Client: Which surface of the target, the bacterial transcription termination/antitermination protein NusG, does this 65-residue minibinder cover?

Target: MPMAQSSSLIAASYENSLDLYGISEDIPWYVIHTCCHHEVRVEARLKAKGLEVFLPRCLMASRRRDRKKVLQVPLFPGYLFIHDALDSPVYYEILKLPGVVRLLTNSTGLLPVPTETIGSIKLAVAASRPHYPYPFLKKGKMVRVMEGPLAGVVGIILEAKKEKRKVVIEVEMFRRAMAVELEDEAVELMH

Starting binder: MEEEELESFIKRLEKFLKKVKNPKTALRVQIILAFLKANPESFPAFKEFMILILPRLLKEDEDSQ

Folding the sequences together gives this model.
């Protein structure tokens, strides 16, 4: 069903069609190296030219707002992927774009990334949730509760239950220090 | 051999994660670790890119201090 570079190739089932198998099965992905912090701008420019690109983004909860505000952070800083055969006109057009440094190469030419690998990266970023990484939810850190009946309350982490994705915090209520267990995504680190 | 390279790379990332100071870097490393552990067969084809990424993540973590 996938048509690589040419939709005019209709028969790719017999030995006389070996070249057609390669063409019709897989257009690889390649890696564009961008200037620092230009990933989103380069992505937009490439899409505007009708090129298929993928900038993997992970989601991070904003500490300035409630949990409804989510930052999108490039997973691989300075890199994004392009799905194109990169014939000479397209190749040079990409290199001329503001913010593009180069296409990555290895010893044999442009560095290919299998379509299966791109698909797996897409699944990995889609499965991620906007929450603080476990290494930063450590005992002694101050957090603000972002949701639930204790929203807005400030507390100090007593324990991070990494494998349950829970955190125990100490809060002051009713002249007492109380330990409360929350989902790790329900708190936001304070500076 | 390839399994040993992947395990070594995963261990390097796990060690790095314990020392990461920037929350964005930590999130990136966690997602990369999850990807590699769930898709070990992708490492041989993606290895050269993965090796390039580690130093850049270190630099981003240092620069955001």

Consultant: Its second and third helices lie across a largely hydrophobic patch: the target's L75–P77 loop, neighboring strands bearing C58, M60, Y79 and F81, and a helix bearing T117, I121 and A124. All structures and binding changes here are computed, not measured in a lab.

Client: Do binder edits K21→V, Q30→Y, A45→Y and L57→M improve binding, or are they a liability? K21 and Q30 graze the target around P133–F136, A45 meets target P114, and L57 meets target P77.

Consultant: They are a large predicted liability, so the starting binder remains our template. The binder shifts, with Y45 against target S120 and A124, and F46 loses much of its packing. Tyrosine may be too bulky at 45, though no edit is isolated.

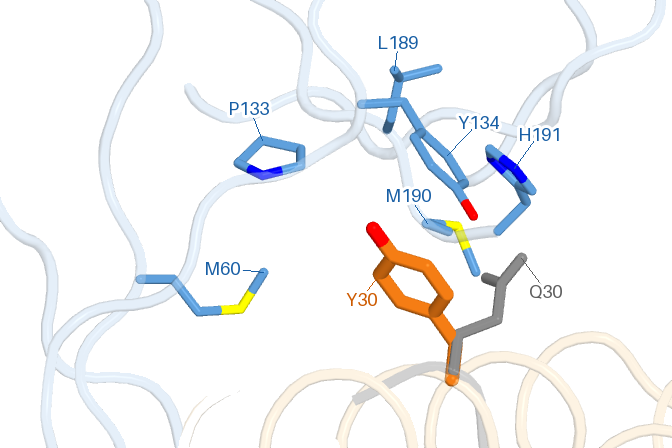
Q30→Y near target P133 and Y134, with the old side chain gray, the new orange and target residues blue. Dashes in these pictures mark polar contacts in a single prediction; only those that persist from model to model count as bonds in the text.

Client: How would R28→Q, Q30→R and E48→I change the interaction? R28 hydrogen-bonds to the target's P74 backbone, Q30 skims target P133, and E48 hydrogen-bonds to target N106.

Consultant: They would be expected to weaken it greatly. Q28 keeps the backbone bond and R30 pairs with target E188, but the binder shifts, Q28 leaves target L75, and I48 cannot bond to N106. Those losses may outweigh the salt bridge.

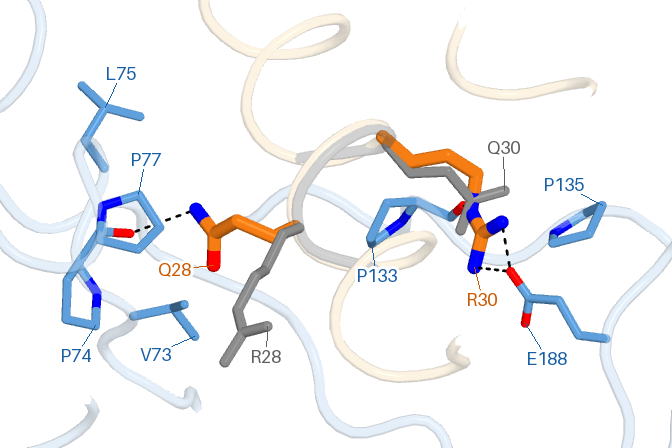
R28→Q and Q30→R with target P74, P77 and E188.

Client: Is binding diminished in the L27→I, F46→Y, E48→P, L57→F variant? On the target, L27 touches C58 and M60, F46 nestles among F76, F81, V113, T117 and I121, E48 bonds to N106, and L57 meets P77.

Consultant: Yes, predicted binding falls steeply. The binder cannot be placed reliably, so contacts offer no explanation, although proline could disrupt helix 3.

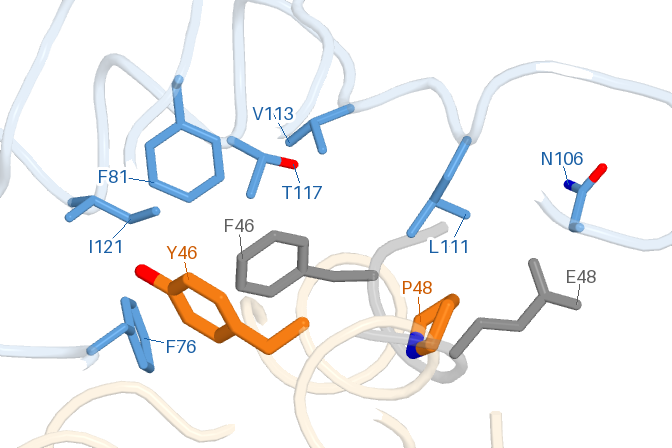
F46→Y and E48→P with target F76, F81 and N106.

Client: Do F46→M and I53→T help or hurt? F46 fills that hydrophobic site, and I53 rests against target F76 and Y79.

Consultant: They hurt modelled binding. The binder sits differently, with M46 just brushing target F76 and T53 making no lasting contact. Small, polar threonine probably covers those aromatic rings poorly.

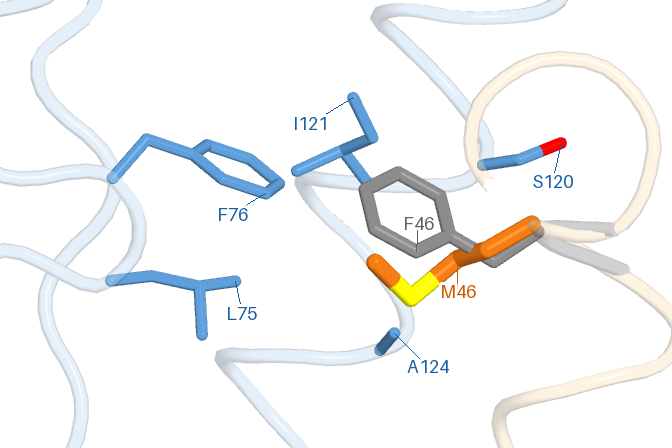
F46→M with target L75, F76 and I121.

Client: What would F9→Y, V20→I, P23→G and F46→L do? F9, in helix 1, has no stable target contact, loop residue V20 grazes target F136, P23 meets target M60 and F136, and F46 occupies its hydrophobic site.

Consultant: They would strengthen predicted binding, and this variant becomes the template. L46 keeps target V113 and T117, and binder L52 gains target L104, though E48 loses its hydrogen bond. G23 makes only light contact, and Y9 and I20 none that persists. Leucine may let helix 3 settle better, but the credit cannot be divided.

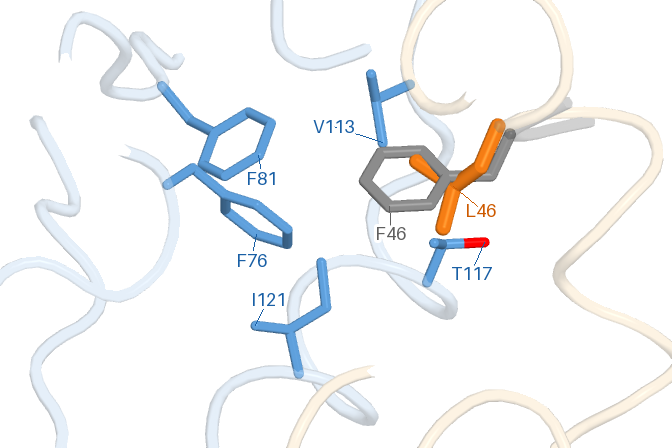
F46→L with target F76, V113 and T117.

Client: Is binding diminished with I32→A and L46→I? I32 lies against target L75 and F76, and L46 against target V113 and T117.

Consultant: Yes, greatly, in the prediction. The binder is repositioned, A32 loses contact, and I46 only skims target L75 and F76. Alanine is probably too short, and isoleucine's branching near the backbone may fit poorly.

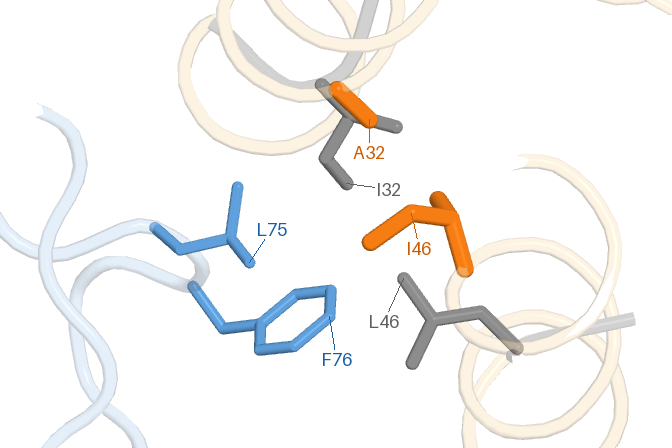
L46→I and I32→A with target L75 and F76.

Client: Are L27→I, E48→R and R56→E an improvement or a liability? L27 covers target C58 and M60, E48 meets target N106 and L111, and R56 hydrogen-bonds to target H33 and the P77 backbone.

Consultant: A severe predicted liability. In a different arrangement, E56 forms a salt bridge with target R102, I27 disengages and R48 makes only glancing contacts. Glutamate cannot donate hydrogen bonds as arginine does, which may remove an anchor.

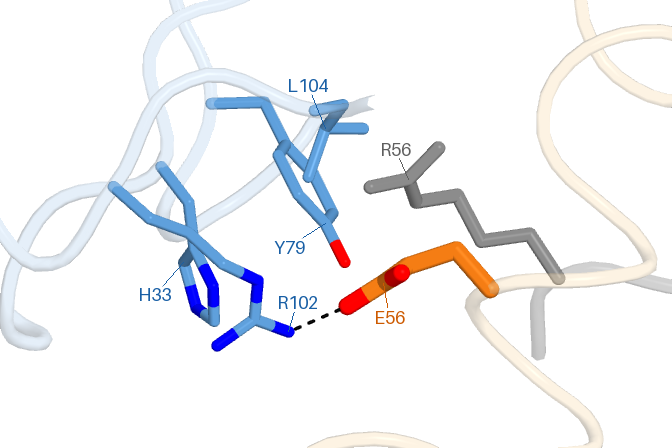
R56→E with target H33, R102 and L104.

Client: How would Q30→R and I31→V, both in helix 2, change the interaction? Q30 brushes target H131, P133 and Y134, while I31 contacts target C58, L75 and S128.

Consultant: They are predicted to strengthen it, and both enter the template. R30 hydrogen-bonds to target H131 and forms a salt bridge with E185, despite the target's like-charged R165 nearby. V31 retains target C58 and L75. The new polar contacts or the smaller side chain could each be responsible.

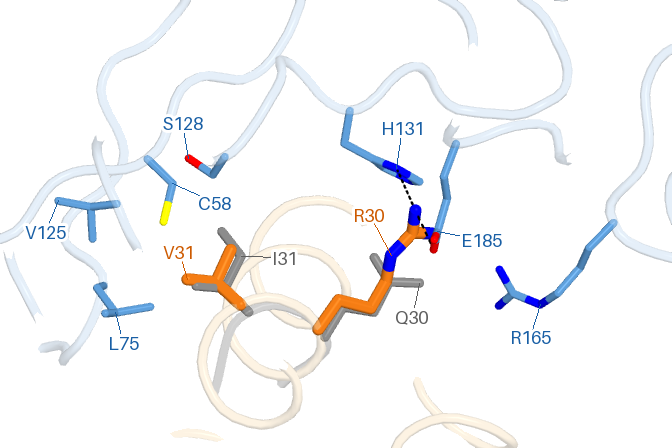
Q30→R and I31→V with target C58, L75, H131 and E185.

Client: Does binding drop with R28→Q and R56→K? R28 lies along target V73, L75 and P77 while bonding to the P74 backbone, and R56 engages target H33 and P77.

Consultant: Yes, computed binding drops sharply, leaving no dependable placement to inspect. Both variants with Q28 so far fare badly, suggesting that arginine's reach or charge matters there.

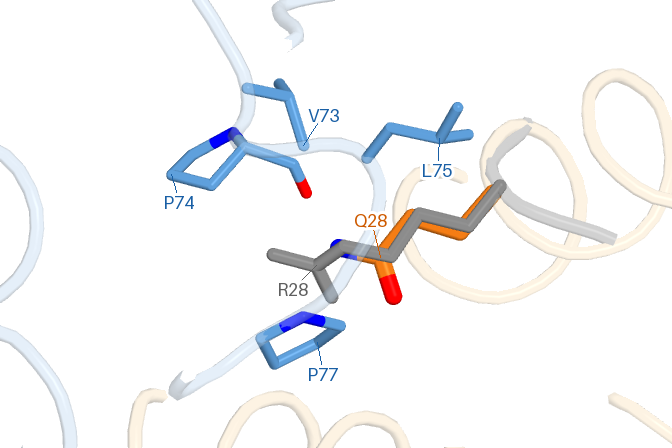
R28→Q with target V73, P74, L75 and P77.

Client: Does R28→Q help or hurt when paired with F49→L? R28 holds that same stretch, and F49 contacts target V31, F76, Y79, F81 and L104.

Consultant: The pair badly hurts predicted binding. The binder reorients, Q28 keeps only target P77, and L49 moves into the site originally occupied by binder F46. Losing the arginine plausibly frees the binder to move.

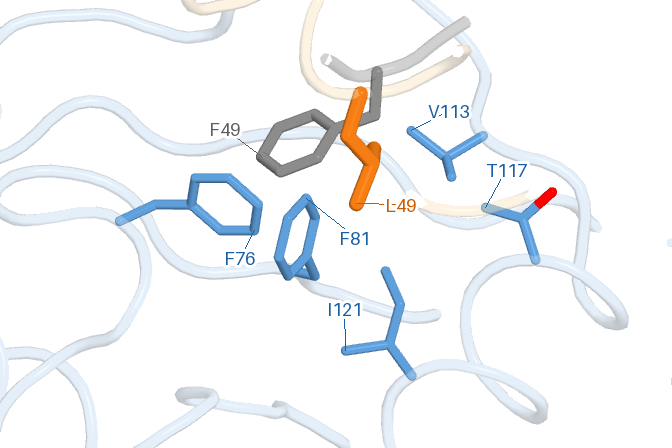
F49→L with target F76, F81, V113 and I121.

Client: How would L46→M, F49→L and R56→K affect things? Along helix 3, L46 touches target V113 and T117, F49 the target's aromatic cluster, and R56 target H33 and P77.

Consultant: They would strengthen the modelled interaction, and all are carried into the template. M46 reaches target F76, T117 and I121, L49 sits against target F76, Y79 and F81, and K56 hydrogen-bonds to target H33 and the P77 backbone. Binder S42 gains a hydrogen bond to target T117, while R30 lets go of E185. Flexible methionine beside a smaller leucine may fit this surface better. Each new residue also appears in an earlier losing variant, which casts suspicion on its partner there, I53→T or R28→Q.

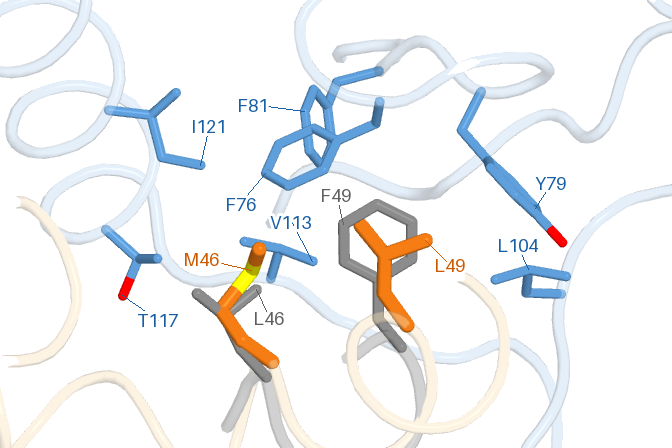
F49→L and L46→M with target F76, Y79, F81 and I121.

Client: Is binding diminished in the R30→E, F35→K, L57→D variant? R30 now has no stable partner, F35 covers target S120, I121 and A124, and L57 meets target P77.

Consultant: Yes, it is predicted to be far weaker. No trustworthy arrangement emerges, but putting charges against largely nonpolar surfaces at 35 and 57 is probably costly.

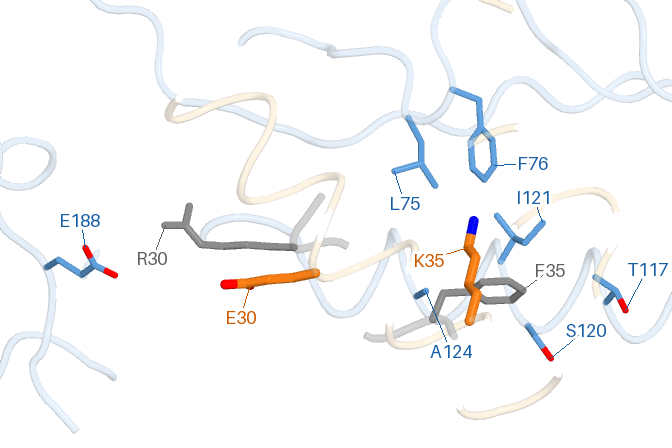
F35→K and R30→E with target S120, I121, A124 and E188.

Client: Are K24→L and F35→M a benefit or a liability? K24 lies across target M60 and V73, and F35 on the target helix.

Consultant: A major liability, by the computation. L24 loses target M60, M35 loses target A124, and other helix 2 contacts loosen, despite new bonds from the binder's backbone to target R165. Lysine's length and phenylalanine's broad ring may help seat this helix.

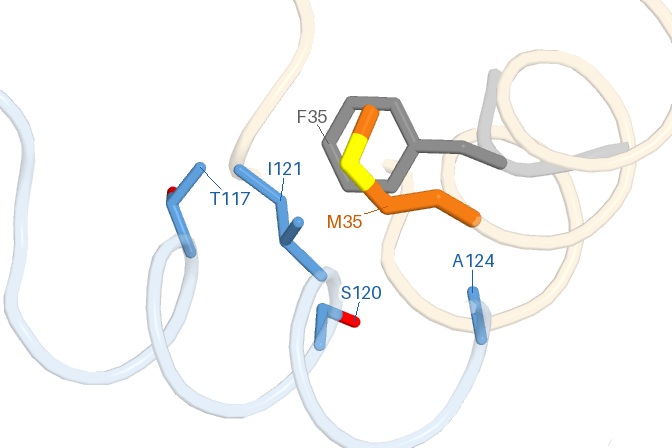
F35→M with target S120, I121 and A124.

Client: How would G23→V, K24→L, V31→F and I32→F change the interaction? On the target, G23 grazes M60, K24 meets M60 and V73, binder V31 touches C58, L75 and A124, and I32 meets L75 and F76.

Consultant: They would weaken predicted binding substantially. The binder shifts, V23 and L24 make no lasting contact, and the new rings only brush target L75 and F76. They are probably too large to tuck against that loop.

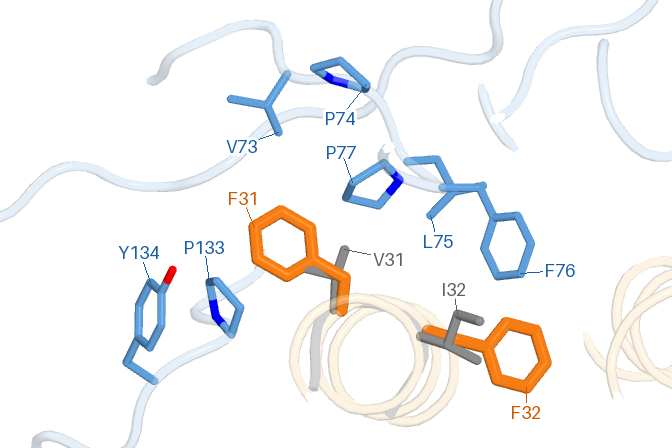
V31→F and I32→F with target L75 and F76.

Client: Is binding reduced with G23→W and R28→Y? G23 skims target M60, and R28 grips the target's V73–P77 stretch.

Consultant: Yes, expected binding is much reduced. The binder lies differently, W23 finds no stable partner, and Y28 touches target F76 and P77 without the P74 bond. Aromatic bulk seems a poor substitute for arginine, though tryptophan may also contribute.

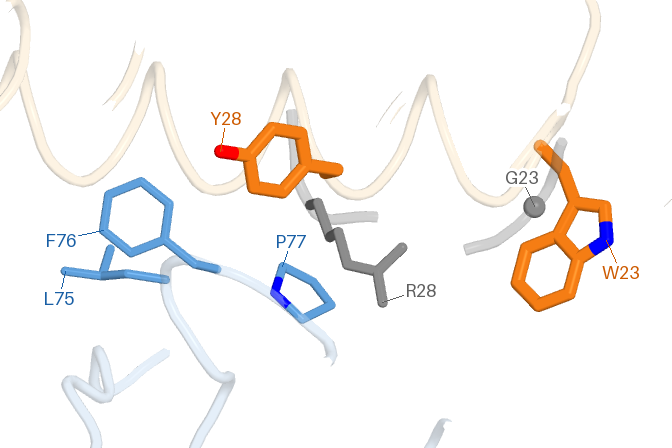
R28→Y and G23→W with target L75, F76 and P77.

Client: Which design comes out best overall?

Consultant: The current template, carrying F9→Y, V20→I, P23→G, Q30→R, I31→V, F46→M, F49→L and R56→K. Its predicted binding is far better than the starting binder's, and its interface is modelled with confidence.

Final binder: MEEEELESYIKRLEKFLKKIKNGKTALRVRVILAFLKANPESFPAMKELMILILPKLLKEDEDSQ

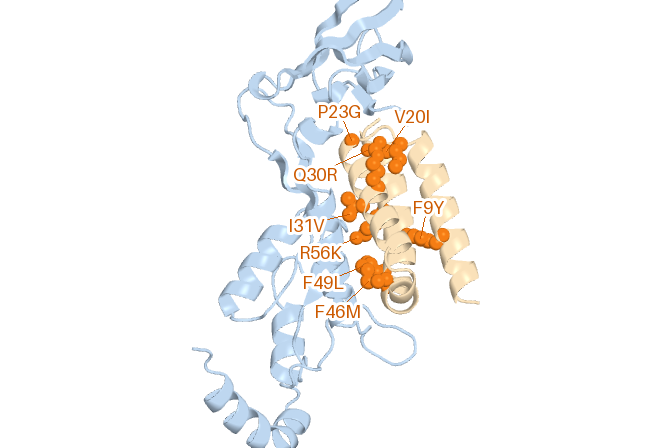
The final complex, with the target pale blue, the binder pale orange and side chains that differ from the start as orange spheres.

Client: What does this target want from a binder?

Consultant: Because the edits come in groups, individual preferences are inferences. On binder helix 2, the predictions favor arginine at 28, bonded to the target's P74 backbone, with long K24 and hydrophobic L27 over target M60. They favor modest aliphatic side chains at 31 and 32 beside target L75, and phenylalanine at 35 against the target helix, where binder N39 and S42 add hydrogen bonds.

On helix 3, they favor hydrophobic M46, L49 and I53 around target F76, a positively charged donor at 56 for target H33 and the P77 backbone, and leucine at 57. They disfavor variants that replace R28, crowd 31, 32 or 45 with rings, shrink 32 or 53, put proline within helix 3, make 56 acidic, or introduce charge at 35 or 57.